The target is a peptidyl-prolyl cis-trans isomerase from Flavobacteriia, an enzyme that helps proteins fold by turning the peptide bonds before proline. The binder is a 66-residue helical miniprotein. Every structure and every verdict on binding here is computed, and none comes from an experiment.

Target sequence: MKLFKSILLVALASFLTSCSEQQARKPISHSSGSFMKESIDRNKKMNAQEKETIAKIIKKDTAHIYNISEKGFWYAYKTKSTANVFPVKGDVVSFDYEVTDLYGNSIYTAAELKTQTYHVDKQNIMNGLRNGIKLMHKGDKVKFIFPSQSAYGYHGDDKKIGTNQPIICIVTLNDIKTVTPE

Starting binder sequence: SEEKLKEAFENFAKVALNSEGGEEFLEKVVEAEDVDEIKKAYEEYVDEDDIDNNEKFEEFFEELEQ

The site centers on a target helix running from Ser31 to Lys51. It offers greasy side chains (Phe35, Met36, Ile40), polar ones (Ser39, Asn43, Asn47) and positive charges (Arg42, Lys44). Around it lie a loop at Arg25 to Ile28, another at Glu70 and Lys71, and a mostly polar patch from Pro147 to Tyr154. Binder helix 1 covers much of this helix and reaches the polar patch, while the loop before helix 3 meets Arg25 to Ile28.

Mutant 1: Glu10→Asp

In the starting design, the first running best, binder Glu10 on helix 1 hydrogen-bonds to target Ser39 and Asn43, forms a salt bridge with Arg42 and packs against Tyr154. What happens when the acid is kept but shortened?

Prediction: affinity rises, and the mutant becomes the running best. Asp10 keeps both hydrogen bonds and the salt bridge but loses the packing on Tyr154. Perhaps the shorter acid serves the same polar partners more economically, though the contacts alone do not show a gain.

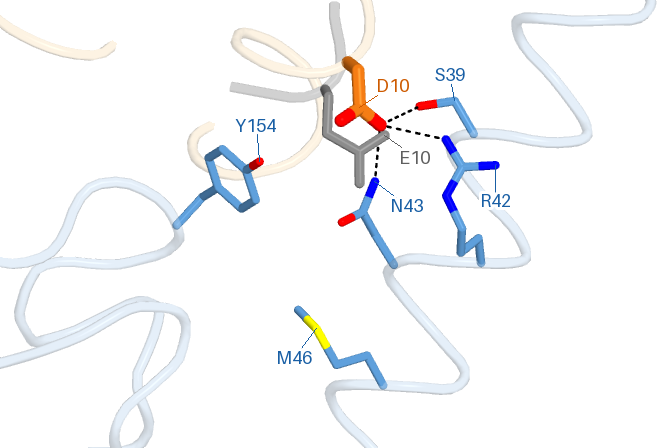
Glu10→Asp near target Ser39, Arg42, Asn43, Met46 and Tyr154, with the old side chain gray, the new one orange and the target blue. Throughout, dashed lines are the polar contacts of just the one model drawn; the discussion ignores those that don't recur across predictions.

Mutant 2: Glu23→Tyr / Asp49→Gln

Binder Glu23, on helix 2, packs on target Lys44 and pairs with its charge. Asp49, in a loop, does the same with Lys89, and its backbone hydrogen-bonds to Arg130. Can neutral side chains stand in for both acids?

Prediction: affinity falls by a wide margin, so the running best stays. The model cannot place this mutant reliably, so no new contacts can be read. A likely factor is that both replacements remove a negative charge facing a lysine; their shares cannot be separated.

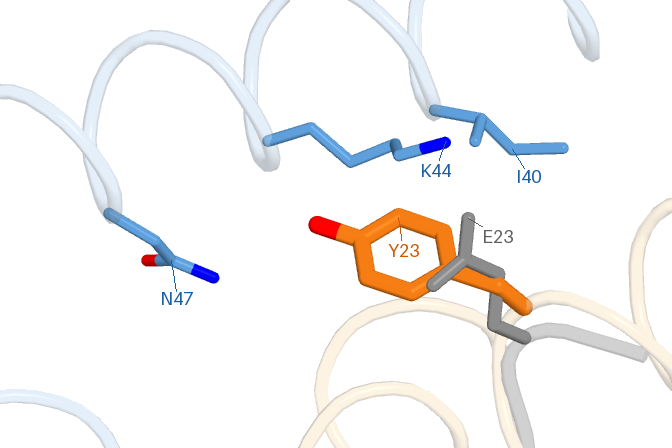
Glu23→Tyr, with the mutant laid onto the earlier design's pose, near target Ile40, Lys44 and Asn47.

Mutant 3: Asn18→Tyr / Ser19→Arg

At the end of helix 1, binder Asn18 packs on target Gln149 and hydrogen-bonds to Ser150. Ser19, next to it in the loop, has no lasting contact. What do a large aromatic and a long positive side chain do here?

Prediction: affinity rises sharply, and both replacements are carried forward. Tyr18 packs against Asn47, Lys51, Gly72, Pro147 and Gln149. Arg19 packs on Lys71 and its side chain hydrogen-bonds to that residue's backbone. The extra size and reach probably help, but this mutant cannot divide the credit.

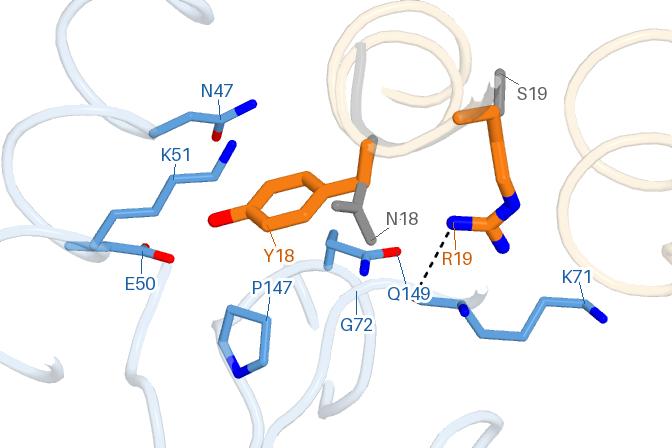
Asn18→Tyr and Ser19→Arg, with the old binder laid onto the new pose, near target Asn47, Glu50, Lys51, Lys71, Gly72, Pro147 and Gln149.

Mutant 4: Glu55→Asp

Binder Glu55, on helix 4, forms a salt bridge with target Arg130. Does the charge still do its work on a shorter side chain?

Prediction: affinity falls, and the running best is unchanged. Asp55 has no lasting target contact, and binder Glu7 also loses its hydrogen bond to His155. The shorter acid may simply not reach Arg130.

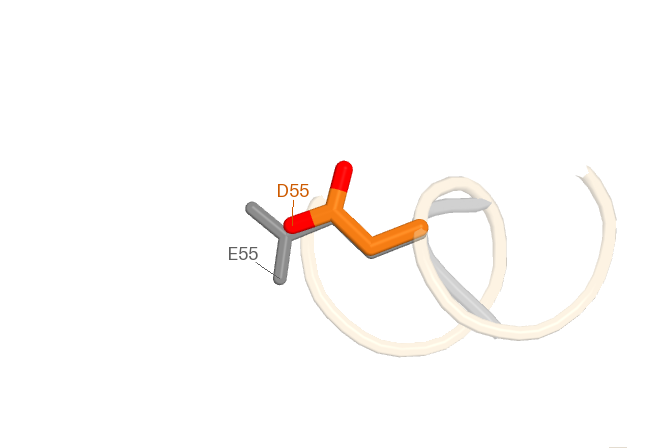
Glu55→Asp, with the old binder laid onto the new pose; no target residue is close enough to be drawn.

Mutant 5: Lys14→Gln

Binder Lys14, midway along helix 1, hydrogen-bonds to target Ser148 and packs on Ser148 and Gln149. Is a positive charge needed here, or will a neutral polar side chain do?

Prediction: affinity rises, making this the running best. Gln14 keeps the hydrogen bond to Ser148, adds one to Asn164, and packs on Met46, Gln149 and Tyr154. Arg19 gains a hydrogen bond to Gln149, while Glu55 loses its salt bridge with Arg130. A neutral polar side chain plausibly suits these mostly uncharged neighbors better.

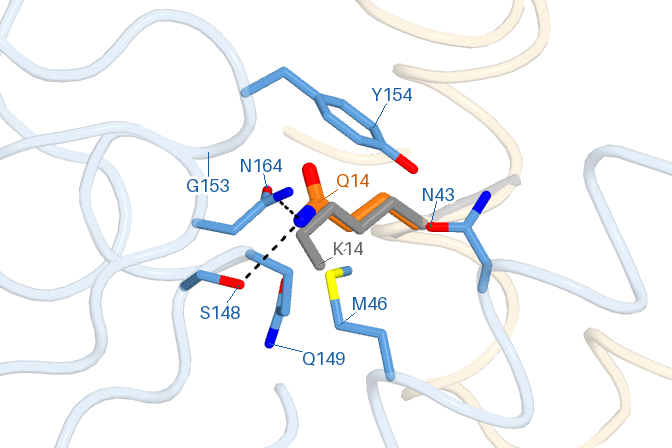
Lys14→Gln near target Asn43, Met46, Ser148, Gln149, Gly153, Tyr154 and Asn164.

Mutant 6: Arg19→Ser / Val35→Ala

Binder Arg19 packs on target Lys71 and hydrogen-bonds to its backbone and to Gln149. Val35, on helix 3, packs on Lys26 and shares a backbone-to-backbone hydrogen bond with it. What if both side chains are cut back?

Prediction: affinity falls steeply, and the running best holds. Ser19 keeps no lasting contact; Ala35 keeps only the backbone bond. Tyr18 also loses its hydrogen bond to Glu50 and its packing on Lys51 and Trp74. Lost side-chain reach is a plausible cause, but the pair does not show which replacement matters more.

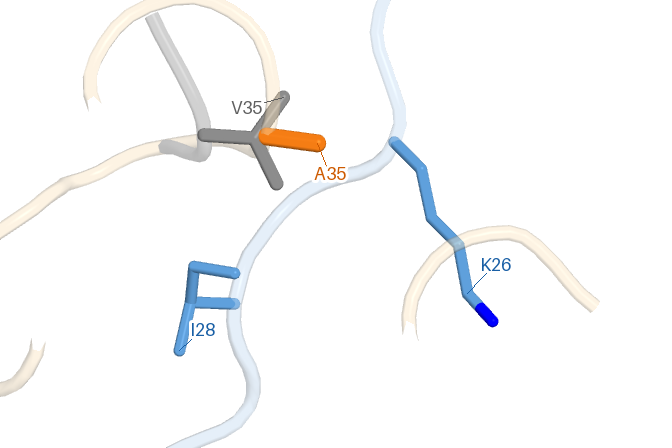
Val35→Ala near target Lys26 and Ile28.

Mutant 7: Glu33→Leu

Binder Glu33, in the loop before helix 3, meets target Ile28 through a backbone-to-backbone hydrogen bond. Would a greasy side chain add to that?

Prediction: affinity drops far below the running best, which stays. Leu33 packs on Pro27, and Leu64 gains packing on Ile28. However, the backbone bond to Ile28 is gone, as are Val35's bond to and packing on Lys26. The new greasy contacts probably do not repay those losses.

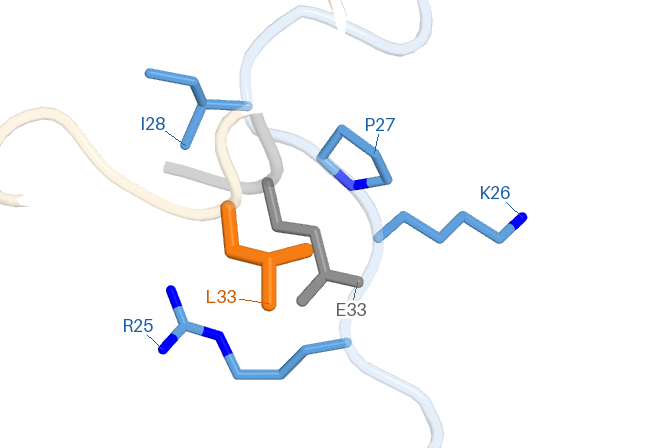
Glu33→Leu near target Arg25, Lys26, Pro27 and Ile28.

Mutant 8: Asp34→Val

One residue along, binder Asp34 forms a salt bridge with target Arg25. Can an uncharged, greasy side chain take its place?

Prediction: no; affinity falls heavily and the running best remains. The mutant's pose is too uncertain for its contacts to be read. Valine has no charge to offer Arg25, which may be the main problem.

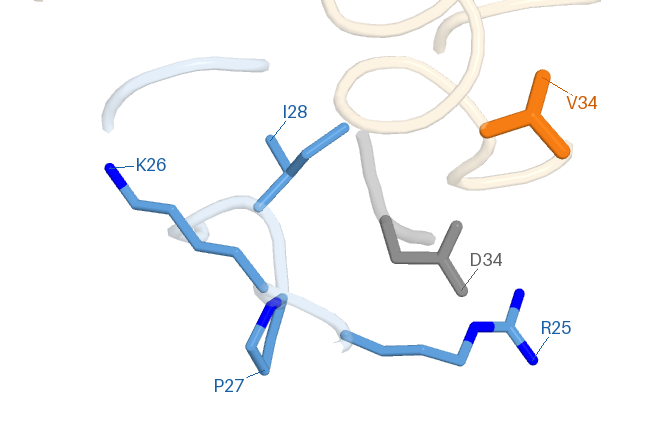
Asp34→Val, with the mutant laid onto the earlier design's pose, near target Arg25, Lys26, Pro27 and Ile28.

Mutant 9: Leu26→Tyr

Binder Leu26, on helix 2, packs on target Ile40. Does a bulkier aromatic improve the fit?

Prediction: affinity falls greatly, leaving the running best in place. Tyr26 still packs on Ile40, but changes appear elsewhere. Gln14 loses its packing on Gln149 and its hydrogen bond to Asn164, and Arg19 loses its bond to the Lys71 backbone. New hydrogen bonds from Asn11, Ala13 and Glu20 do not make up for this. The added bulk may shift the binder slightly.

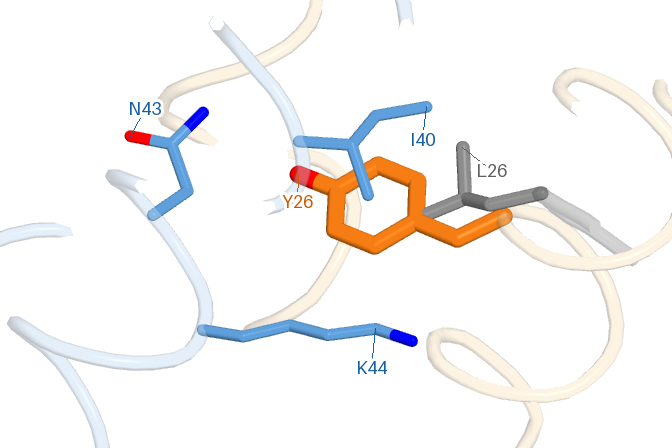
Leu26→Tyr near target Ile40, Asn43 and Lys44.

Mutant 10: Glu2→Met / Glu65→Tyr

Near the start of helix 1, binder Glu2 only grazes target Ser31. Glu65, on helix 4, hydrogen-bonds to Lys26 through its backbone. What do two less polar, uncharged side chains bring?

Prediction: affinity falls, though not drastically, and the running best stands. Met2 now packs on Phe35, and Tyr65 keeps the backbone bond. These contacts do not explain the decline, nor can it be assigned to either replacement.

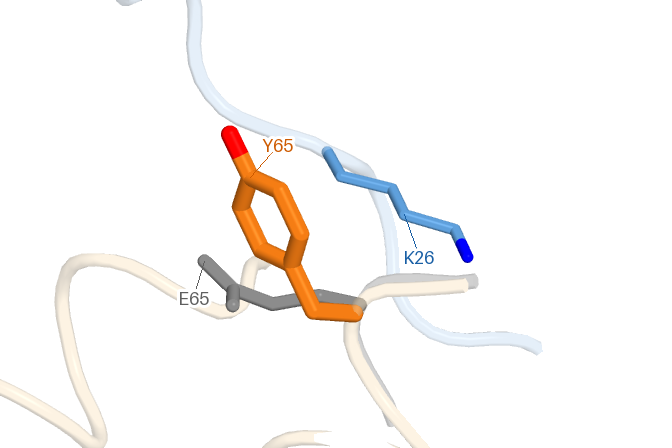
Glu65→Tyr near target Lys26.

Mutant 11: Arg19→Thr

Binder Arg19 still packs on target Lys71 and hydrogen-bonds to its backbone and to Gln149. Can a short polar side chain do this work alone?

Prediction: affinity falls sharply; the running best keeps its arginine. Thr19 makes no lasting contact, and Tyr18 loses its hydrogen bond to Glu50 and its packing on Lys51 and Trp74. Threonine is probably too short to span the gap.

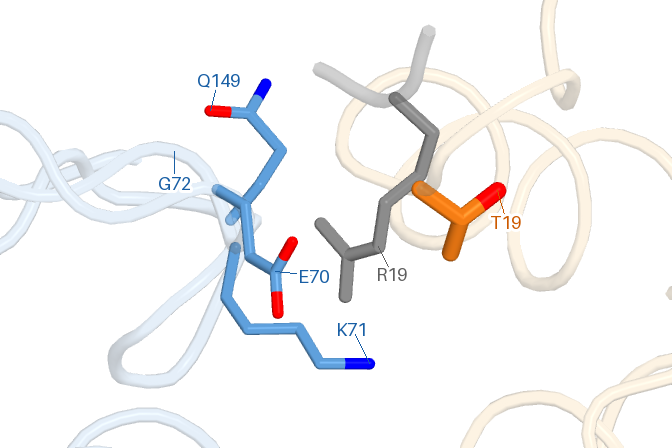
Arg19→Thr near target Glu70, Lys71, Gly72 and Gln149.

Mutant 12: Asn11→Val

Binder Asn11, on helix 1, lightly brushes target Tyr154. Does a greasy side chain make better use of the spot?

Prediction: affinity falls far, and the running best persists. Val11 does pack on Tyr154 and His155, and Gln14 gains a hydrogen bond to the Tyr154 backbone. Yet Tyr18 loses Glu50, Lys51 and Trp74. That distant loss may outweigh the local gain, though the contacts do not show why it occurs.

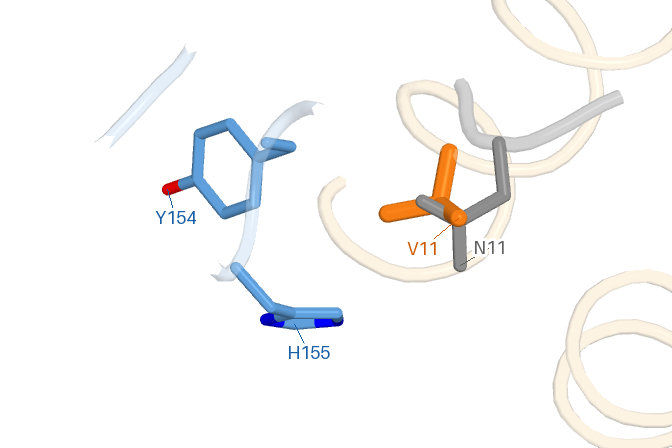
Asn11→Val near target Tyr154 and His155.

Mutant 13: Gln14→Pro

Binder Gln14 hydrogen-bonds to target Ser148 and Asn164 and packs on Met46, Gln149 and Tyr154. What if proline replaces it?

Prediction: affinity falls severely, so glutamine stays in the running best. Pro14 packs only on Asn43 and Gln149, and Arg19 loses its hydrogen bond to Gln149. Proline's side chain has no polar group to replace the lost hydrogen bonds, a likely contributor.

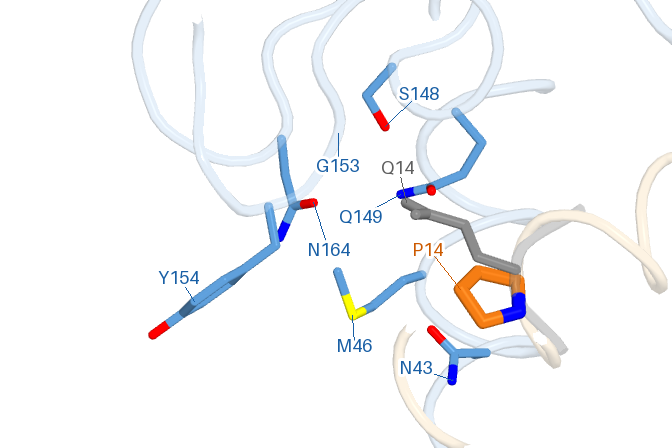
Gln14→Pro near target Asn43, Met46, Ser148, Gln149, Gly153, Tyr154 and Asn164.

Mutant 14: Arg19→Ser

Here binder Arg19, with its contacts to target Lys71 and Gln149, is replaced by serine while Val35 is left alone. Is that enough to change the result?

Prediction: it is; affinity falls by a large amount and the running best survives. Ser19 has no lasting contact, Gln14 loses its bond to Asn164, and Tyr18 loses Glu50 and Lys51. As with threonine, short reach is the likely reason.

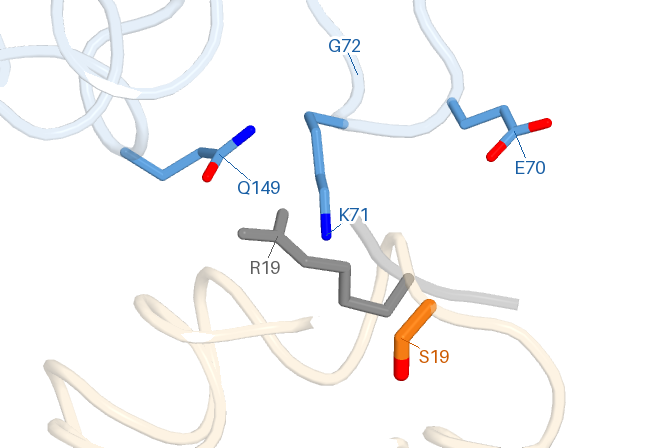
Arg19→Ser near target Glu70, Lys71, Gly72 and Gln149.

Mutant 15: Asn11→Phe / Val30→Thr

Binder Asn11 brushes target Tyr154, while Val30, on helix 2, packs on Met36. What follows when the first becomes aromatic and the second more polar?

Prediction: affinity falls strongly, and the running best is kept. Phe11 packs on His155, but Thr30 merely skims Ile40, and Tyr18 loses its packing on Lys51, Gly72 and Trp74. Threonine's polarity may suit greasy Met36 poorly, but the two effects cannot be separated.

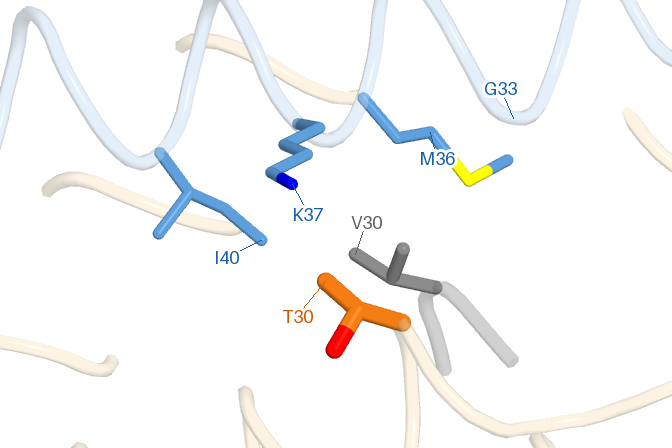
Val30→Thr near target Gly33, Met36, Lys37 and Ile40.

The overall best

The best design is the one reached with Lys14→Gln. It carries Glu10→Asp, Asn18→Tyr, Ser19→Arg and Lys14→Gln, and its predicted affinity is far above the starting design's.

Final binder sequence: SEEKLKEAFDNFAQVALYREGGEEFLEKVVEAEDVDEIKKAYEEYVDEDDIDNNEKFEEFFEELEQ

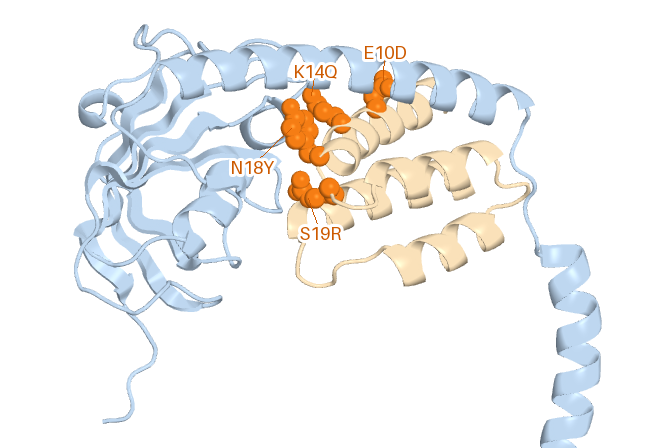
The whole final complex, target pale blue and binder pale orange, with the side chains that differ from the start as orange spheres.

What this target wants from a binder

The predictions favor a first helix that is greasy where it meets Phe35, Met36 and Ile40, and polar where it meets Ser39, Arg42 and the patch around Ser148. Binder Leu5 and Phe9 fill the greasy role in the model, though neither is tested. At position 10 a short acid is favored over a longer one. At position 14 glutamine does better than lysine, and far better than proline.

The end of that helix matters greatly. Tyr18 spreads over several target residues, but it is tested only alongside Arg19, so its own share is unknown. Arg19 has firmer support: serine or threonine alone brings a large predicted fall, so a long side chain that can hydrogen-bond is favored there.

Near Arg25 to Ile28, the predictions favor keeping Asp34's negative charge and Glu33, whose place in the backbone pairing leucine disrupts. On helix 2, leucine is favored over tyrosine at position 26. Glu23 facing Lys44 and Val30 facing Met36 look worth keeping, though each is tested only in a pair. Glu55 is favored over aspartate, but its salt bridge is not essential, since it is absent from the best design's modelled contacts.

What to avoid is trading a charge or a backbone hydrogen bond for greasy surface, or adding bulk where a smaller side chain already fits. Position 11 is a caution: valine gains local contacts and still loses predicted affinity, and phenylalanine fares no better in its pair. More contact at one spot does not guarantee a better interface.